# Side-chain replacements in a minibinder against an Oceanospirillaceae dioxygenase

The target was an Fe2OG dioxygenase domain-containing protein from Oceanospirillaceae, and the starting design was an 82-residue helical minibinder.

Target sequence: MTDSLLTKEQIQPPDYWLKNDFIAEHDAHAFFTQLLTQLPWRQDKIKMFGKEVEIPRLQVFMGDSGVEYTYSNLTLNTHPWHPTVLEIRNRIQALTGSTFNAALLNYYRNGQDSMGWHQDNEPELGDAPIIASVSLGASRPFMLRHLTDKQRKEQLILNNGSLLWMGPKLQAQWQHSLPKRPTSQSARINLTFRQVLTQKT

Starting design: NEEEEEYYKELFAEFQYFVRNEAPEIAAWKGPKEKRFQRKLKKFRKQLTKLYKKKDYEAFEKVMDQFREAYKDYIWGGYDDD

All structures here were computed, and every change in binding is a prediction rather than a measurement.

The binder gathered L11, E14 and F18 from helix 1 and F67, R68 and I75 from helix 3 around the target's loop residue F49. Binder W76 lay against target I46, M48 and V53, while W29 rested on a basic patch formed by target R145, K150 and K153. Salt bridges joined binder E25, D65 and D73 to target K150, K51 and K180, respectively. This design was the first parent sequence, meaning the best design so far, on which each trial was built.

## Trial 1: E25I

Binder E25, in helix 1, formed a salt bridge with target K150. With E25I, association with the target was predicted to be on par with the parent sequence, which was retained.

The isoleucine packed against target L147 and the pose shifted. Binder E34 took over the pairing with K150, and W29 gained a hydrogen bond to the target's H146 backbone, while Y7 and D73 lost polar contacts. These exchanges may have roughly cancelled.

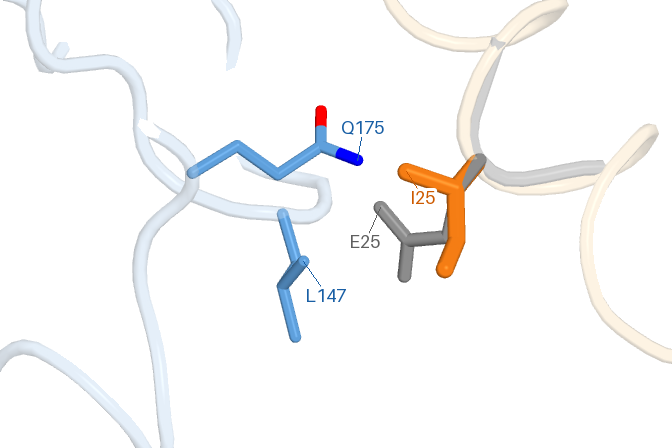
E25I near target L147 and Q175, with the old binder overlaid on the new pose, the old side chain gray, the new one orange and target residues blue. These views use one predicted model apiece and draw its polar contacts as dashes; the text goes by what most predictions agree on, which may be fewer bonds.

## Trial 2: R68K+D82Y

Binder R68, in helix 3, hydrogen-bonded to the backbone of target F49 and packed against F49 and K51, despite sharing the latter's charge. The terminal D82 had no steady contact. Versus the parent sequence, R68K+D82Y was predicted to be a far weaker binder, and it was dropped.

No reliable pose emerged. Lysine keeps the charge but lacks arginine's broad hydrogen-bonding group, which might have mattered, although the new tyrosine could also have been responsible.

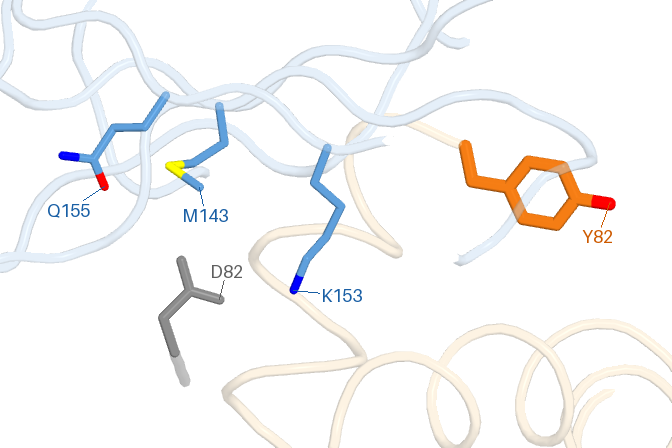
D82Y laid onto the earlier pose, with target M143, K153 and Q155.

## Trial 3: F15L+I75T

Binder F15, in helix 1, only grazed target F49, whereas I75 in helix 3 packed against M48 and F49. With F15L+I75T applied, predicted binding stayed about the same, and the parent sequence stood.

Leucine remained at the fringe of F49, and threonine still touched both of isoleucine's partners. Threonine is also branched and keeps a methyl group, which may have been enough here.

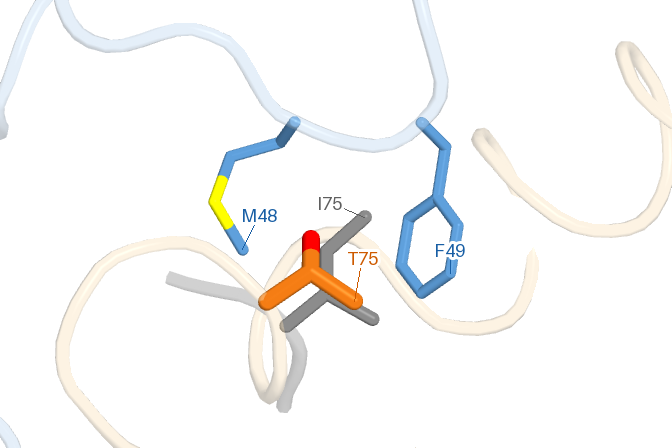
I75T beside target M48 and F49.

## Trial 4: E14Q

Binder E14, in helix 1, packed against target F49 and hydrogen-bonded to its backbone. Swapping in E14Q left a weaker binder in the prediction, so it was not kept.

The variant could not be placed on the target with confidence. Glutamine preserves glutamate's shape while removing its charge, but without a dependable pose the cause of the loss remained unclear.

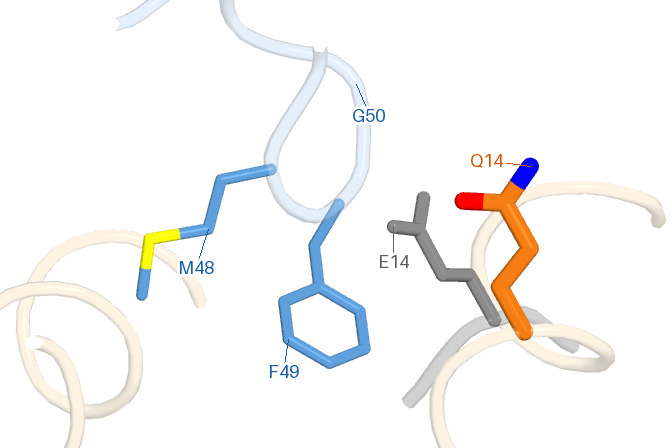
E14Q with target M48, F49 and G50.

## Trial 5: G78E

Binder G78, in the C-terminal loop, lightly brushed target M115 and G116. For the binder carrying G78E, computed association was favored over the parent sequence, and this variant became the new parent.

The glutamate hydrogen-bonded to target S114 and both packed against and formed a salt bridge with K180, which lost its pairing with binder D73. As the pose shifted, binder Y79 reached target R145 and D81 reached K153. An acid able to engage both a hydroxyl-bearing residue and a lysine plausibly helped anchor the tail.

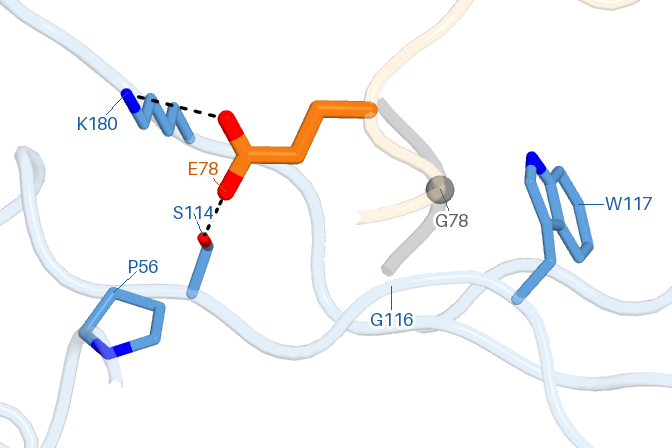
G78E among target P56, S114, G116, W117 and K180.

## Trial 6: D81E+D82E

In the binder's tail, D81 packed against target K153 and formed a salt bridge with it, while D82 hardly reached that lysine. D81E+D82E was modelled as about as good a binder as the parent sequence and was not adopted.

The longer E81 kept K153 and added packing on target W117 and a salt bridge with R145; E82 had no lasting contact. Extra contacts on a potentially mobile tail may be worth little.

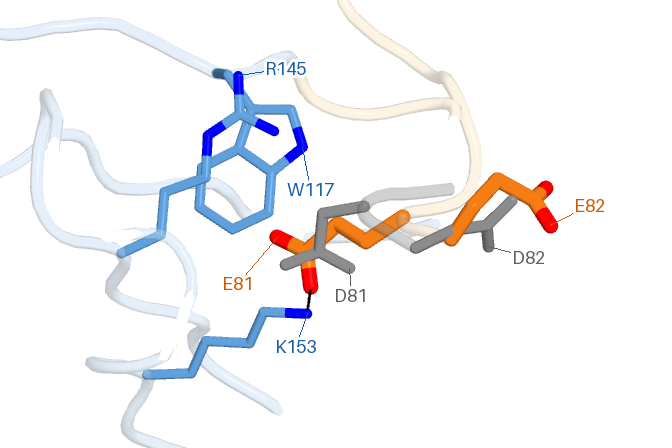
D81E+D82E with target W117, R145 and K153.

## Trial 7: E14I+G77W

Binder E14 held its hydrogen bond and packing at target F49, and the loop residue G77 sat in slight contact with target G116 and W117. With E14I+G77W, binding was predicted to weaken sharply, and both replacements were discarded.

There was no trustworthy pose to inspect. Isoleucine has no side-chain hydrogen-bonding group, and tryptophan adds bulk where glycine may have allowed a tight turn. Either or both could have contributed.

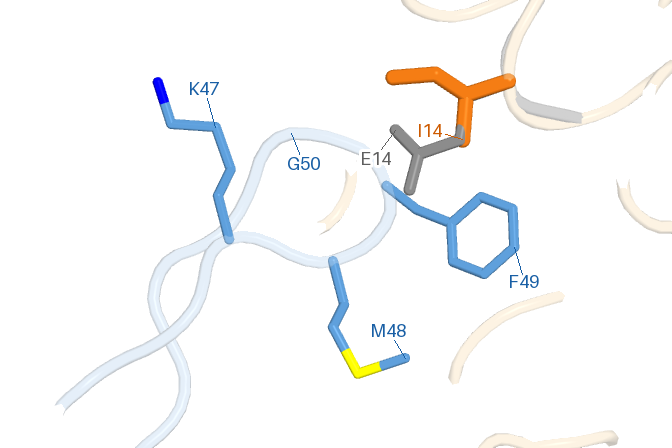
E14I laid onto the earlier pose, beside target K47, M48, F49 and G50.

## Trial 8: E14H

Here the binder's E14, lying against target F49 and bonded to its backbone, was changed alone. Swapping in E14H gave about equal predicted binding, so the parent sequence remained.

Histidine packed against F49 without the hydrogen bond, and binder Y7 lost its bond to the target's G50 backbone. Neither the negative charge nor the hydrogen bond at position 14 therefore seemed essential. Ring packing may have compensated, though the contacts did not establish why histidine fared better than glutamine.

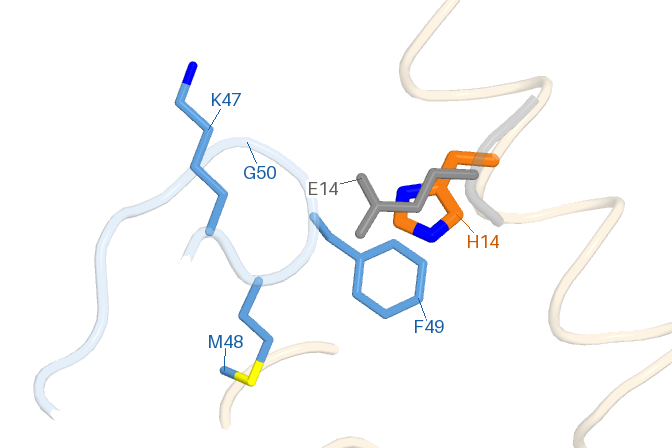
E14H next to target K47, M48, F49 and G50.

## Trial 9: D82E

The binder's terminal D82 made only glancing contact with target K153. For D82E, modelled association was level with the parent sequence, and the replacement was left behind.

Glutamate was just as marginal, as might be expected of a conservative change at a chain end. Elsewhere, binder Y7 picked up packing on target G50 without evident benefit.

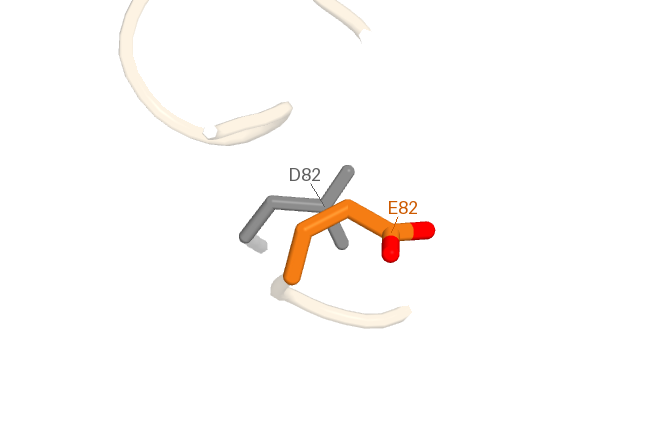
D82E, with no target residue near enough to draw.

## Trial 10: W29Y

Binder W29, in helix 1, packed against target R145, K150 and K153. Versus the parent sequence, W29Y was predicted to be the stronger binder, and it was carried forward alongside G78E.

Tyrosine kept the packing on R145 and K150 and added a hydrogen bond to the target's H146 backbone. Binder A28 now touched K150 and E25 regained its salt bridge there, although D65 lost its bridge to target K51. A smaller ring tipped with a hydroxyl probably let the helix settle more closely on this patch.

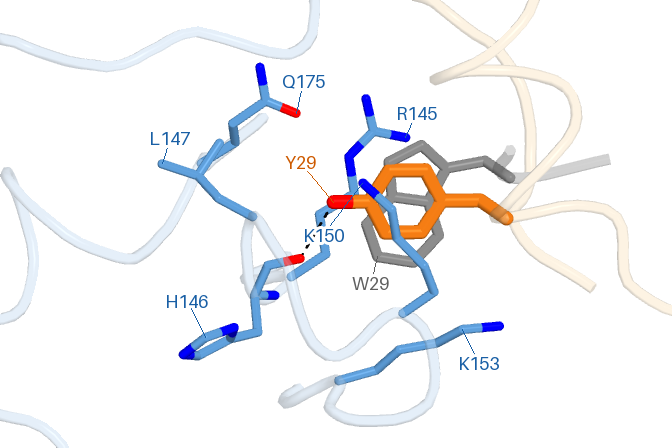
W29Y with target R145, H146, L147, K150, K153 and Q175.

## Trial 11: A28L

Binder A28, in helix 1, packed against target K150. With A28L applied, binding was expected to weaken, and alanine was retained.

Leucine touched target T148 instead, and the salt bridge from binder E25 to K150 disappeared. The larger side chain may have disturbed the close fit around that lysine. The lost bridge alone was a doubtful explanation, since E25I had been tolerated earlier.

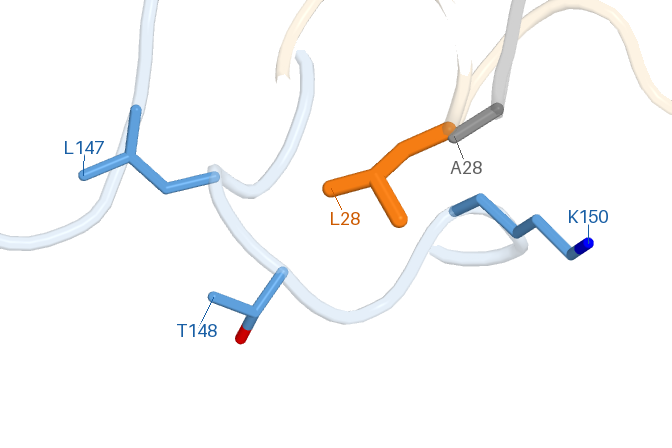
A28L near target L147, T148 and K150.

## Trial 12: Y79I

Binder Y79, in the tail, packed against target W117 and R145, hydrogen-bonded to R145, and bonded to W117 through its own backbone. Swapping in Y79I left predicted binding about unchanged, and the parent sequence was kept.

Isoleucine made no steady contact. Binder D81 also lost a salt bridge to R145, while D73 recovered its bridge to target K180. That recovery may have offset some losses, or the tyrosine's contacts may have contributed little.

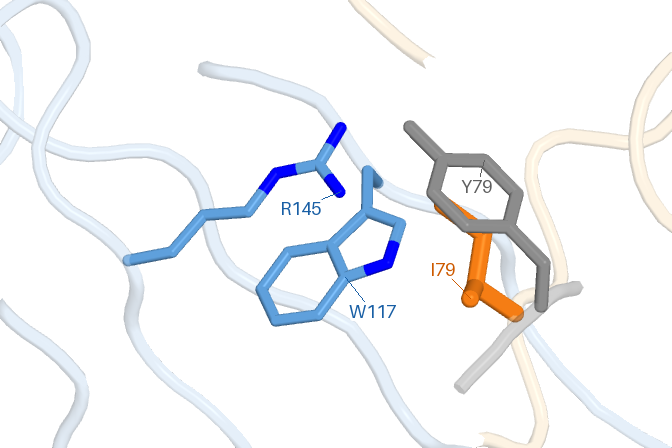
Y79I with target W117 and R145.

## Trial 13: N1G

N1, at the binder's N-terminus, had no persistent contact with the target. The computed association of N1G matched that of the parent sequence, which stayed in place. Glycine was likewise outside the interface, which probably explained the lack of effect.

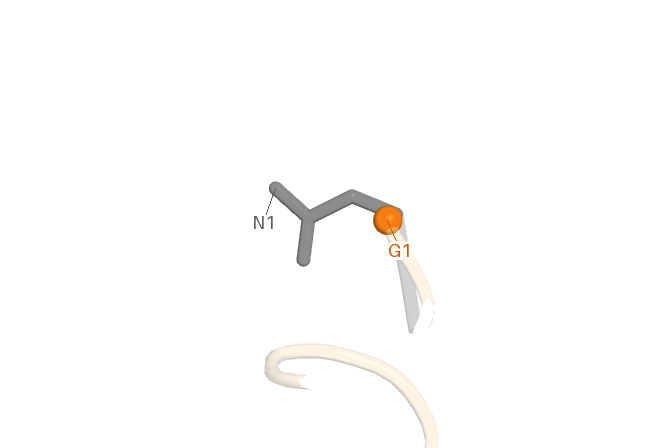
N1G, with no target residue within drawing range.

## Trial 14: E25W+A28Q

Both helix 1 residues met target K150, E25 through a salt bridge and A28 through packing. Against the parent sequence, E25W+A28Q was predicted to be much the weaker binder and was rejected.

Tryptophan packed against target R145 and K150, while glutamine scarcely reached K150. Binder Y29 lost its packing on both residues and its hydrogen bond to H146. The added bulk seemed to have displaced the tyrosine, and gains elsewhere, including a bridge from binder E22 to R145, did not compensate. The two replacements' effects could not be separated.

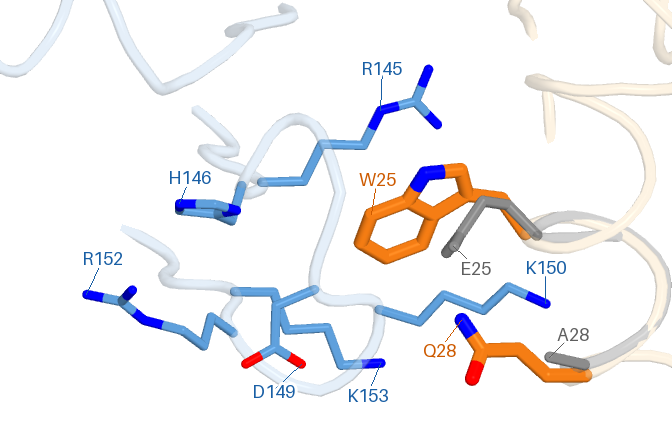
E25W+A28Q near target R145, H146, K150 and K153, with the old binder overlaid on the new pose.

## Trial 15: D81Q

Binder D81 now formed a salt bridge with target R145 and packed against K153. With D81Q applied, predicted binding held roughly steady, and the parent sequence was unchanged.

Glutamine found no stable partner, and binder Y79 lost its backbone bond to target W117. This again suggested that the tail's tip added little.

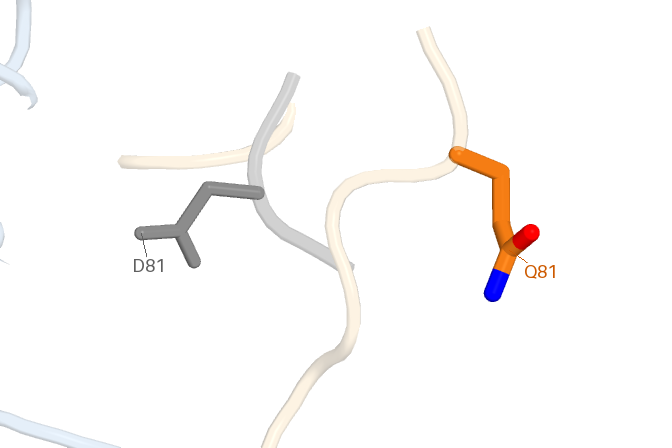
D81Q with the old binder overlaid on the new pose and no target residue close enough to show.

## Trial 16: F15L

Binder F15, at the edge of target F49, was replaced on its own. Swapping in F15L left an equally good binder in the model, and it was not carried forward. Leucine also just brushed F49, so an aromatic ring appeared unnecessary here, consistent with trial 3.

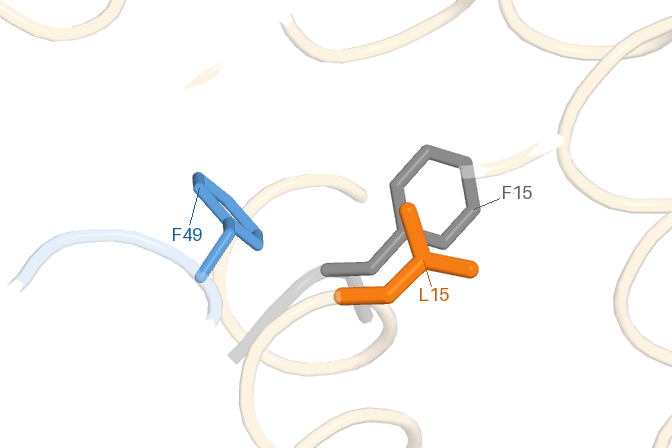
F15L beside target F49.

## Trial 17: Y71L+Y79L

Binder Y71, in helix 3, had no steady target contact, while Y79 packed and hydrogen-bonded at target W117 and R145. For the binder carrying Y71L+Y79L, predicted association was strongly favored over the parent sequence, and both replacements were kept.

The pose shifted, with L71 packing against target M48 and F49, and L79 against M143 and P179. Binder E34 and D65 formed salt bridges with target R145 and K51, and R68 added a hydrogen bond to the M48 backbone. E14's hydrogen bond, R68's packing on F49 and I75's packing on M48 were lost. Both leucines found nonpolar partners, a plausible source of the gain, but neither was tested alone.

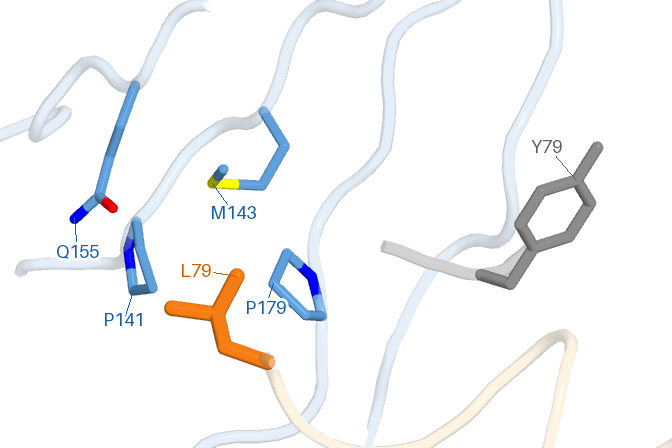
Y79L near target P141, M143, Q155 and P179, with the old binder overlaid on the new pose.

## The resulting design

The best design overall carried W29Y+Y71L+G78E+Y79L. It had a confidently modelled interface and was predicted to bind far better than the starting design.

Final sequence: NEEEEEYYKELFAEFQYFVRNEAPEIAAYKGPKEKRFQRKLKKFRKQLTKLYKKKDYEAFEKVMDQFREALKDYIWGELDDD

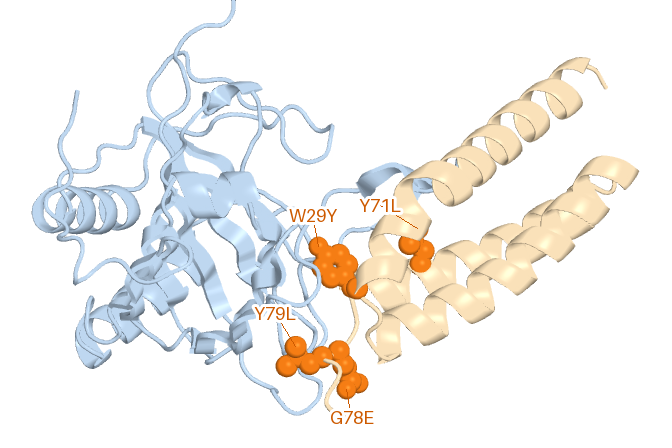
The whole final complex, with the target pale blue, the binder pale orange and side chains that differ from the start as orange spheres.

## What this target wants from a binder

The predictions favored a largely nonpolar surround for target M48 and F49, supplied by binder L11, F18, F67 and L71, with W76 covering target I46, V53, I55 and P56. Binder R68 hydrogen-bonded to the backbone there, and position 14 accepted glutamate or histidine.

At target R145, H146 and K150, they favored tyrosine at binder position 29 beside a small residue at 28. Binder E25, E34 and D65 paired with nearby positive charges, though individual salt bridges often came and went.

In the tail, glutamate was favored over glycine at 78, although it ended up against target P182 rather than S114 and K180, so its role depended on the pose. Leucine at 79, by target M143 and P179, was favored together with L71. Positions 1, 15, 75 and 81 tolerated the replacements tried, as did 82 with glutamate.

The predictions argued against E14Q, A28L and crowding Y29 with E25W+A28Q. They also disfavored R68K+D82Y and E14I+G77W, without showing which member of either pair was responsible.